Designing an antibody against a carbon storage regulator

This site poses the problem of binding charged and greasy groups side by side. On a surface made mostly of strands, arginine, lysines and glutamate lie among exposed aromatic rings and a methionine. A binder has to cover the nonpolar patches without burying a charge that has no partner.

The target is the carbon storage regulator from Planctomycetaceae, possibly a single domain of it: MGWIRKESALLVLSRKTGESLLINDFQVTVGWIRFNKVQLVVSGVGDMLPVKQMLYMNEKIKVTTEIEIVVVNIRDEKVRVGITAPPGTAIQRL

The starting binder is an antibody Fv: VH: QVQLQESGPGLVEPSGTLSLTCAVSGGSISPLQSWTWVRQTPGTGLEWIGEINGLGITDYNPSLKSRVTISVDKSKNQFSLKLSSVIAADTAAYYCARTGDDGPAIAYWGQGTLVTVSS VL: DIQMTQSPSSLSASVGDRVSITCRASQNIYIDVNWYQQKPGKAPKLLINAASKLQSGVPSRVSGSGSGTDFTLTISSLQSEDFATYYCQQDFSRPYTFGQGTKVEIK

Predicted structure:
Amino acid sequence: MGWIRKESALLVLSRKTGESLLINDFQVTVGWIRFNKVQLVVSGVGDMLPVKQMLYMNEKIKVTTEIEIVVVNIRDEKVRVGITAPPGTAIQRL
Amino acid sequence: QVQLQESGPGLVEPSGTLSLTCAVSGGSISPLQSWTWVRQTPGTGLEWIGEINGLGITDYNPSLKSRVTISVDKSKNQFSLKLSSVIAADTAAYYCARTGDDGPAIAYWGQGTLVTVSS
Amino acid sequence: DIQMTQSPSSLSASVGDRVSITCRASQNIYIDVNWYQQKPGKAPKLLINAASKLQSGVPSRVSGSGSGTDFTLTISSLQSEDFATYYCQQDFSRPYTFGQGTKVEIK
């Protein structure tokens, strides 16, 4: 199931270890989950090398200048990620 | 393999600015990776100074935050440390470093460089 | 800040001995502890992350255990290259803090 962004509101999705999101051409995969932190693995079609980024709860990264991901919370071996992106951004669970 | 090498003056006068550069080889400084400075003295042991990612986002030890600047120069594949208003207690071995893939544990360390604060 | 307290501060041992070093956190840090070895004039070397996960190239005689507030590094049969100073470090929250070190010396 996927979304096309119509406004800049925060979209919140849950993912488990090993699960991914596709955001336009970028893939974000949950590498590992600890009590208060996660590893996100960011990869793209034009980027052959994945980049691993550790985030504590409530921390955020800018995947691009326009796309931001925040770790909203971590509970029951799931991470809830918030995605802020411009209108027209395609977001899909993989 | 990623390799790190510190460089900079080994002697700094009190109230001056400590300035070090870390040259990275065997890999590039990417936008999402984090790069770290740690210092060590016989009296205070190992102390995490702070970190920066390739986008320039920093996090500093609160004990040093008012005096510390860490920056990255992607074109030179280098990152740097500036510590202002130095005192004798800032005399230490300074290491540049990078975390591994499995959390904030520091898997890659530079050789270390001694900086002495003395007149 | 989370304080990490190591004991003992130093110990003397012979090749072949079993040694253990403990580290206590000032609060629950779950398994978020790392162990480093440092020899004189050298940078620290990461041995273990996440309390028990052995780094590549580290001999199996080195092991880590514990959770919560109490953690142990064990060397089951000490070798000549194991004489060094050992540090624990928490990575549960910033700033990442280190124990004061345990020096392992030749008896």

All structures and binding changes here are predictions of a computational model, not observations. Numbering runs sequentially along each chain, not by an antibody convention. Binder residues are marked heavy-chain or light-chain, and the template is the best design so far.

1. The first mutant swaps heavy-chain leucine 32 to asparagine, aspartate 59 to lysine and aspartate 102 to phenylalanine, plus light-chain aspartate 32 to tyrosine. Heavy-chain Leu32 grazes target Lys52, Asp59 has no stable partner, and Asp102 forms a salt bridge with target Arg34. Light-chain Asp32 pairs with target Arg34 and Lys37. The calculation strongly disfavors this mutant. Light-chain Tyr32 lies against target Arg34, Phe35 and Lys37, and heavy-chain Phe102 keeps just a backbone hydrogen bond to Arg34. These contacts probably cannot make up for the charge pairing lost around that arginine.

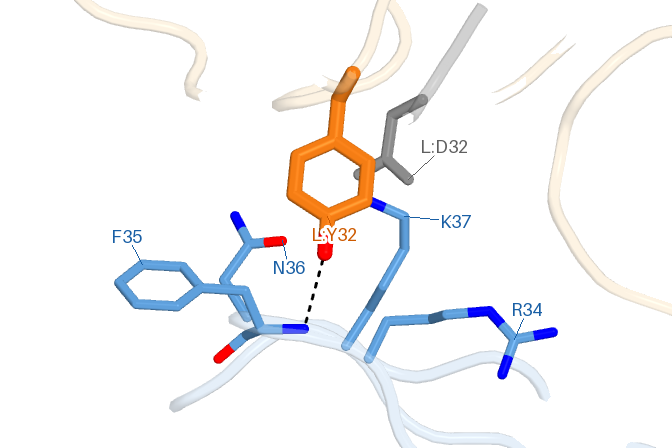
Light-chain aspartate 32 to tyrosine beside target Arg34, Phe35 and Lys37, with the old side chain gray, the new one orange and target residues blue. Each close-up shows one of several predicted models, with close polar atoms joined by dashes; some don't hold up in repeat predictions, and the text doesn't count them.

2. Heavy-chain aspartate 102 goes to tyrosine, along with light-chain phenylalanine 92 to leucine, serine 93 to leucine and arginine 94 to methionine. Heavy-chain Asp102 pairs with target Arg34. Light-chain Phe92 covers target Phe35 and Asn36, Ser93 brushes Tyr56, and Arg94 rests on Tyr56 while pairing with Glu59. The mutant is far inferior by the score. It has no reliable predicted placement, so blame cannot be apportioned among the swaps.

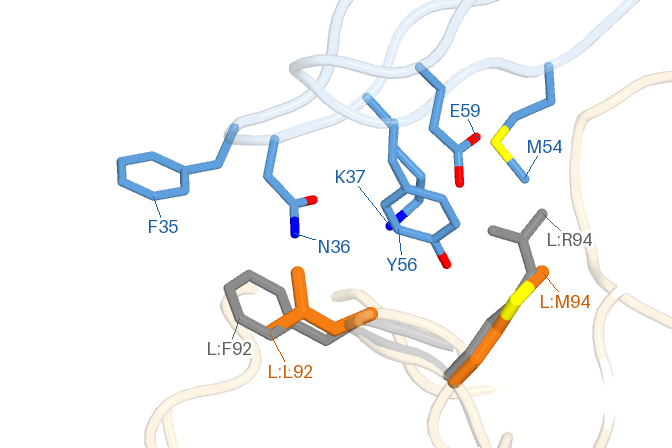
Light-chain phenylalanine 92 to leucine and arginine 94 to methionine, overlaid on the template pose near target Phe35, Asn36, Tyr56 and Glu59.

3. This mutant combines heavy-chain glycine 103 to serine with light-chain aspartate 32 to isoleucine and tyrosine 96 to phenylalanine. Heavy-chain Gly103 skims target Trp32 and Arg34, light-chain Asp32 pairs with target Arg34 and Lys37, and light-chain Tyr96 lightly meets target Met54 and Tyr56. The calculation disfavors it by a wide margin, and its docking is uncertain. One plausible cause is that isoleucine offers hydrocarbon where the target presents positive charges.

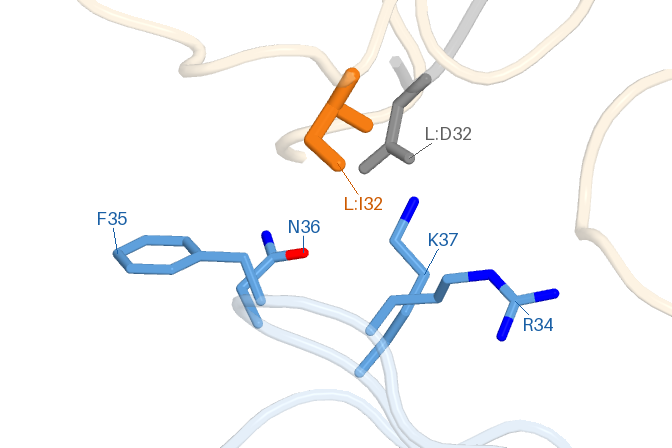
Light-chain aspartate 32 to isoleucine near target Arg34, Phe35 and Lys37.

4. The swaps are light-chain aspartate 91 to arginine and tyrosine 96 to lysine. Light-chain Asp91 forms a salt bridge with target Arg34 and a backbone hydrogen bond with Lys37, while light-chain Tyr96 sits at the edge of target Met54 and Tyr56. By the score, the result is much inferior. The model finds no convincing arrangement, perhaps because the new positive charges repel target Arg34 and Lys37.

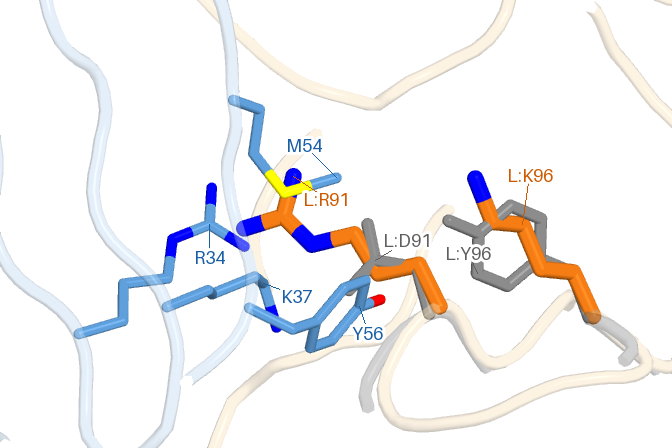
Light-chain aspartate 91 to arginine and tyrosine 96 to lysine, overlaid on the template pose with target Arg34, Lys37, Met54 and Tyr56.

5. In the heavy chain, proline 31 goes to serine, threonine 99 to arginine and aspartate 102 to glycine. Only Asp102 has a steady partner, target Arg34. The calculation favors this mutant, which becomes the template. Heavy-chain Gly102 hydrogen-bonds through its backbone to target Arg34, heavy-chain Arg99 just reaches target Met54, and heavy-chain Leu32 now rests on target Ile61. The salt bridge at position 102 is thus dispensable here, possibly because the light-chain aspartates already serve Arg34. Glycine may also let the loop settle, though no swap is tested alone.

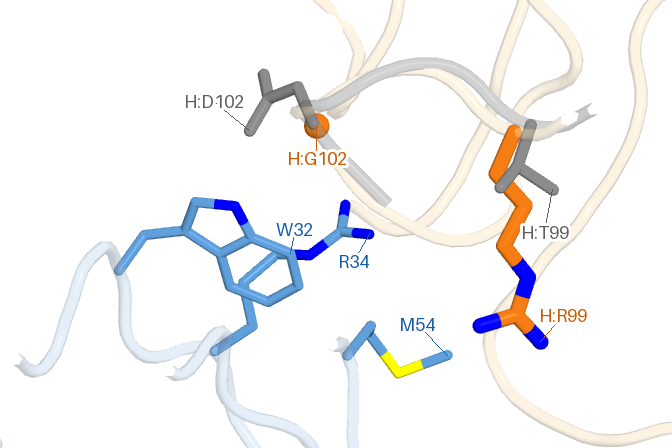
Heavy-chain aspartate 102 to glycine and threonine 99 to arginine near target Trp32, Arg34 and Met54.

6. Heavy-chain arginine 99 goes to serine, with light-chain tyrosine 30 to arginine and arginine 94 to asparagine. Heavy-chain Arg99 grazes target Met54, light-chain Tyr30 lies on target Phe35, and light-chain Arg94 engages target Tyr56 and Glu59. This mutant is far inferior by the score. The binder repositions, light-chain Arg30 lands on target Tyr56, and the new serine and asparagine hold nothing. Heavy-chain Leu32 leaves target Val42, Val51 and Ile61. Removing several contacts together probably loosens the original fit, despite a new salt bridge between heavy-chain Glu51 and target Lys52.

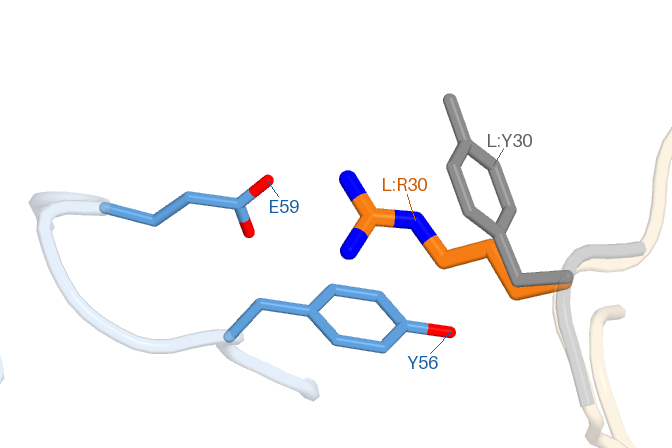
Light-chain tyrosine 30 to arginine near target Tyr56 and Glu59, with the old binder overlaid on the new pose.

7. Next come heavy-chain glycine 102 to arginine and light-chain tyrosine 96 to phenylalanine. In this template, heavy-chain Gly102 makes a backbone hydrogen bond to target Arg34, and light-chain Tyr96 both packs against and hydrogen-bonds to target Tyr56. The calculation disfavors the pair. Light-chain Phe96 keeps the packing but has no hydroxyl for the bond. Heavy-chain Arg102 only skims target Trp32 and Arg34, and light-chain Asp91 loses its salt bridge to Arg34. A bulky cation may disturb the polar network there.

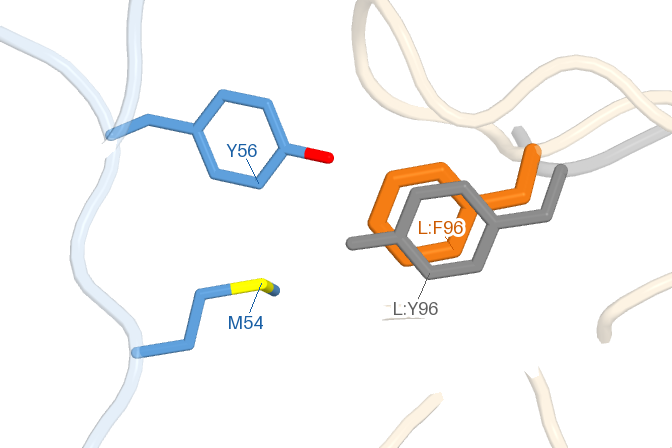
Light-chain tyrosine 96 to phenylalanine beside target Met54 and Tyr56.

8. This mutant carries heavy-chain glutamine 33 to alanine and glycine 103 to aspartate. Gln33 brushes target Val51 and Gln53, and Gly103 brushes target Trp32, Arg34 and Met54. It is superior by the score and takes over as the template. The new residues do little directly: Ala33 has no steady contact, and Asp103 merely grazes target Met54. However, heavy-chain Gly102 gains a backbone hydrogen bond to target Gln39, heavy-chain Pro104 meets target Trp32, and heavy-chain Leu32 trades its hydrophobic partners for target Gln53. The benefit probably comes from reseating the loops.

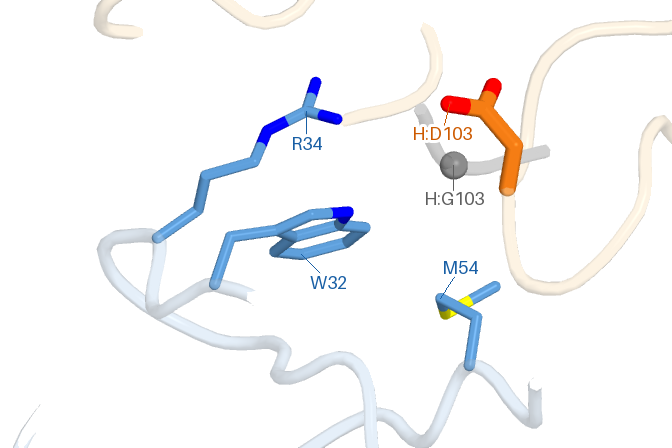
Heavy-chain glycine 103 to aspartate near target Trp32, Arg34 and Met54.

9. The heavy-chain swaps are alanine 33 to glutamine, glycine 54 to serine, aspartate 59 to lysine and aspartate 103 to leucine. Of the old residues, only Asp103 touches the target, lightly at Met54. The mutant is favored by the calculation and is the new template. The restored Gln33 skims target Lys52 and Gln53, Ser54 and Lys59 find no stable partners, and Leu103 still only grazes target Met54. Leucine may suit a methionine neighbor better than a carboxylate does, but the contacts do not explain the gain.

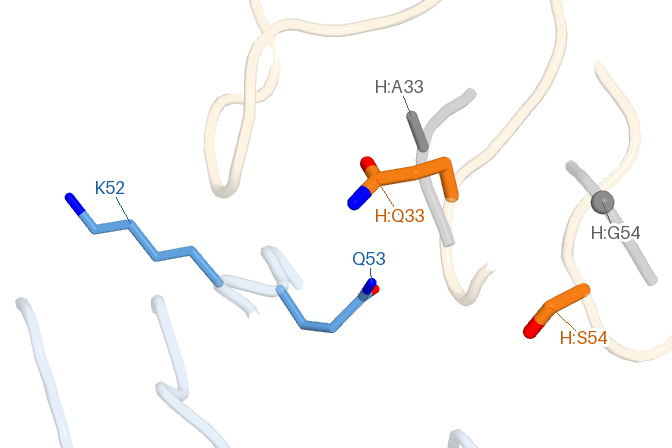
Heavy-chain alanine 33 to glutamine and glycine 54 to serine, shown with target Lys52 and Gln53.

10. Light-chain tyrosine 30 goes to tryptophan and arginine 94 to asparagine. Tyr30 lies on target Phe35, and Arg94 contacts target Tyr56 and Glu59. The mutant is about level by the score, so the template stays. Light-chain Trp30 still covers target Phe35, while light-chain Asn94 disengages and light-chain Tyr96 loses its hydrogen bond to target Tyr56. Heavy-chain Lys59 now pairs with target Glu59, which may compensate for the missing arginine.

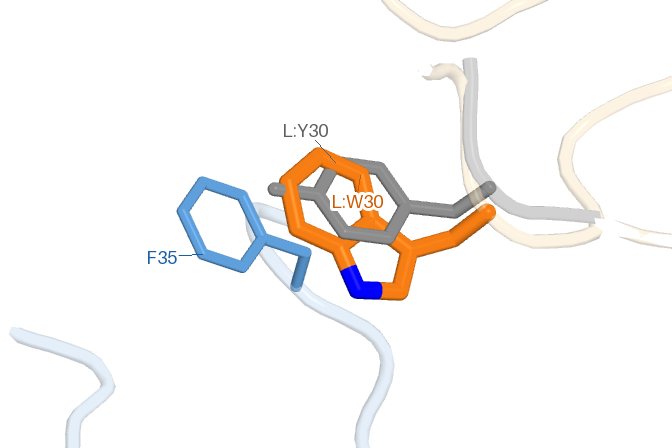
Light-chain tyrosine 30 to tryptophan against target Phe35.

11. Heavy-chain leucine 103 to tyrosine accompanies light-chain aspartate 91 to glutamate. Heavy-chain Leu103 brushes target Met54. Light-chain Asp91 pairs with target Arg34 and Lys37 and makes backbone hydrogen bonds to Lys37 and Tyr56. The calculation heavily disfavors this mutant. The binder moves, and light-chain Glu91 keeps its links to target Lys37 and Tyr56 but misses Arg34. Heavy-chain Tyr103 skims target Trp32 and Arg34, while heavy-chain Leu55 comes off target Lys60 and Lys62. The charge is conserved, so the longer acid, the larger ring or both may simply fit poorly.

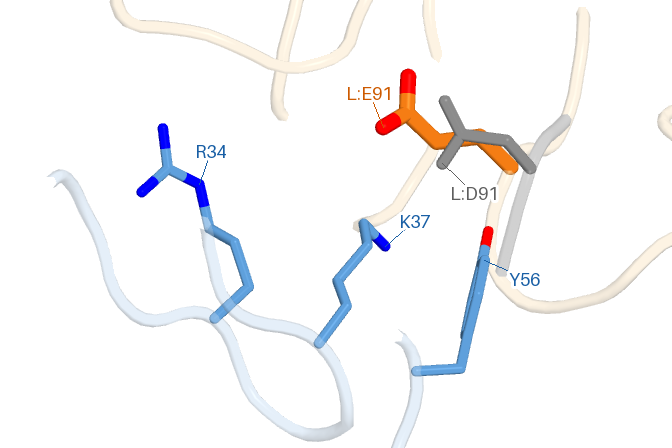
Light-chain aspartate 91 to glutamate among target Arg34, Lys37 and Tyr56.

12. In heavy-chain CDR3, glycine 102 goes to arginine, leucine 103 to phenylalanine and proline 104 to asparagine. The Gly102 backbone bonds to target Gln39 and Lys52, Leu103 grazes target Met54, and Pro104 nestles against target Trp32, Lys37 and Met54. The result is greatly inferior by the score, with no trustworthy pose. Replacing both a flexible glycine and a rigid proline probably changes the loop shape on which these contacts depend.

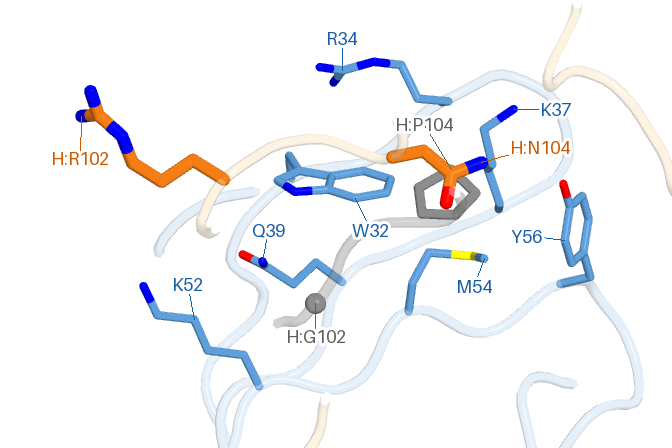
Heavy-chain proline 104 to asparagine and glycine 102 to arginine near target Trp32, Lys37, Gln39, Lys52 and Met54.

13. This mutant has heavy-chain leucine 32 to serine and proline 104 to glycine, plus light-chain tyrosine 30 to arginine and phenylalanine 92 to glycine. Heavy-chain Leu32 holds target Gln53, and heavy-chain Pro104 sits against target Trp32, Lys37 and Met54. Both light-chain rings cover target Phe35, with Phe92 also on Asn36. It is sharply disfavored by the calculation. In an altered pose, heavy-chain Ser32 meets target Lys52 and light-chain Arg30 lies on target Phe35. Heavy-chain Gly104 hardly reaches target Met54, and light-chain Gly92 retains only its backbone bond to target Asn36. Lost nonpolar packing is the likely cost.

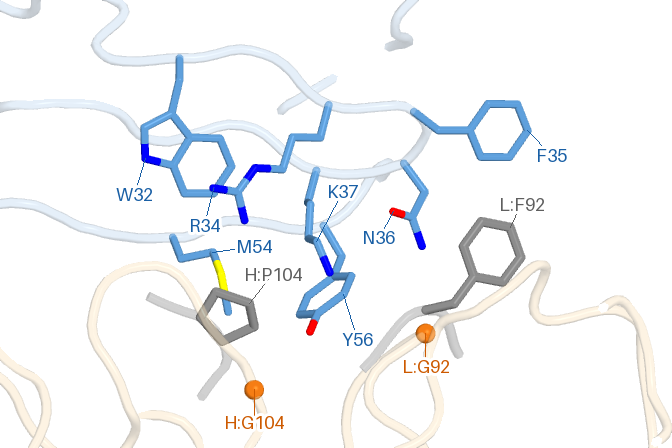
Light-chain phenylalanine 92 to glycine and heavy-chain proline 104 to glycine near target Trp32, Phe35, Asn36, Lys37 and Met54.

14. Heavy-chain leucine 32 goes to valine and proline 104 to serine, while light-chain aspartate 32 goes to tyrosine and aspartate 91 to serine. The leucine contacts target Gln53, the proline contacts Trp32, Lys37 and Met54, and both aspartates pair with Arg34 and Lys37. By the score this mutant is far inferior, and the model cannot place it with confidence. Stripping the acids from the target's basic patch is a likely contributor.

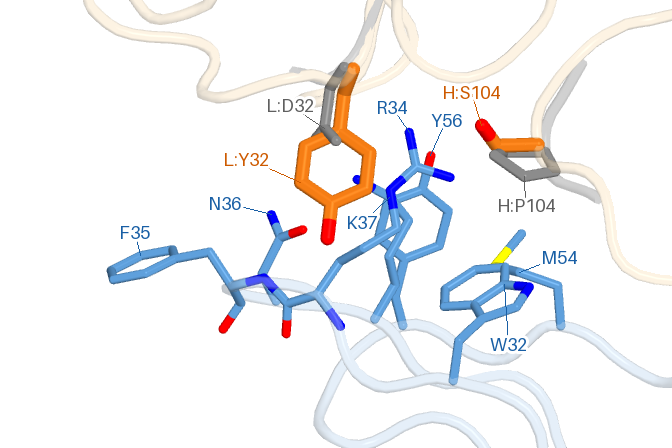
Light-chain aspartate 32 to tyrosine and heavy-chain proline 104 to serine, overlaid on the template pose near target Trp32, Arg34, Lys37 and Met54.

15. The swaps are heavy-chain leucine 55 to histidine and leucine 103 to histidine, with light-chain tyrosine 30 to leucine. Heavy-chain Leu55 lies along target Lys60 and Lys62, heavy-chain Leu103 brushes target Met54, and light-chain Tyr30 covers target Phe35. The calculation strongly disfavors the combination. Heavy-chain His55 adds packing on target Ile61 and hydrogen bonds to Glu68 and the Lys62 backbone. Heavy-chain His103 makes only glancing contacts, and light-chain Leu30 stays on target Phe35. But heavy-chain Pro104 leaves target Trp32, light-chain Asp91 releases target Arg34, and light-chain Phe92 stops packing on target Asn36. These central losses seem to outweigh the gains at the rim.

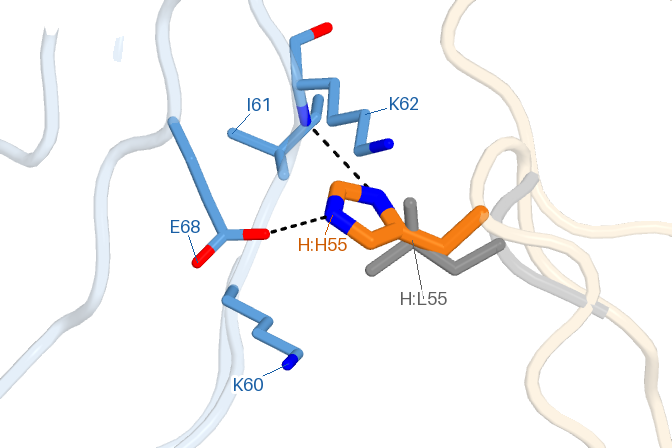
Heavy-chain leucine 55 to histidine beside target Lys60, Ile61, Lys62 and Glu68.

The best design overall is mutant 9: VH: QVQLQESGPGLVEPSGTLSLTCAVSGGSISSLQSWTWVRQTPGTGLEWIGEINSLGITKYNPSLKSRVTISVDKSKNQFSLKLSSVIAADTAAYYCARRGDGLPAIAYWGQGTLVTVSS VL: DIQMTQSPSSLSASVGDRVSITCRASQNIYIDVNWYQQKPGKAPKLLINAASKLQSGVPSRVSGSGSGTDFTLTISSLQSEDFATYYCQQDFSRPYTFGQGTKVEIK

It is far superior to the start by the score, and its predicted interface is confident. It carries heavy-chain Ser31, Ser54, Lys59, Arg99, Gly102 and Leu103, with the light chain unchanged.

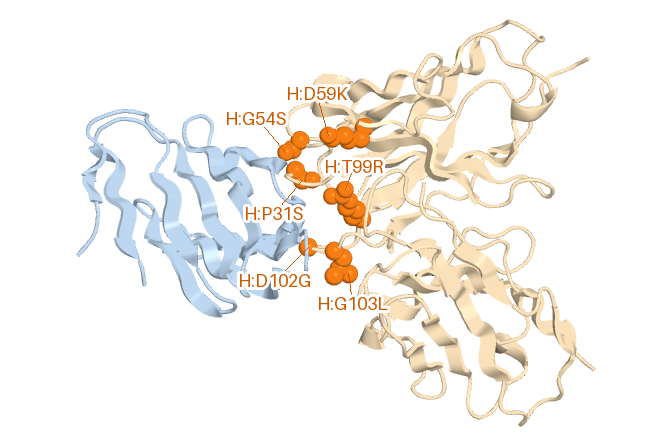
The final complex, with the target pale blue, the binder pale orange and side chains that differ from the start as orange spheres.

The predictions favor a binder that meets target Arg34 and Lys37 with short acidic side chains, light-chain Asp32 and Asp91. Around this center they favor aromatic cover for target Phe35 from light-chain Phe92 and Tyr30, where tryptophan also appears acceptable. Light-chain Tyr96 engages target Tyr56, and target Glu59 takes a positive partner, either light-chain Arg94 or, apparently, heavy-chain Lys59.

In the heavy chain, the favored loop has Gly102 bonding through its backbone to target Gln39 and Lys52, Pro104 against Trp32, Lys37 and Met54, and Arg99 on Met54. Heavy-chain Leu32 and Leu55 extend the interface to target Gln53, Lys60 and Lys62.

Because every mutant combines swaps, the cautions are patterns rather than isolated effects. The predictions argue against replacing either light-chain aspartate, even with glutamate at 91, and against losing light-chain Phe92 or heavy-chain Pro104. They also disfavor large side chains at heavy-chain 102, aromatic rings at heavy-chain 103, and extra contacts at the edge that come at the expense of the charged center.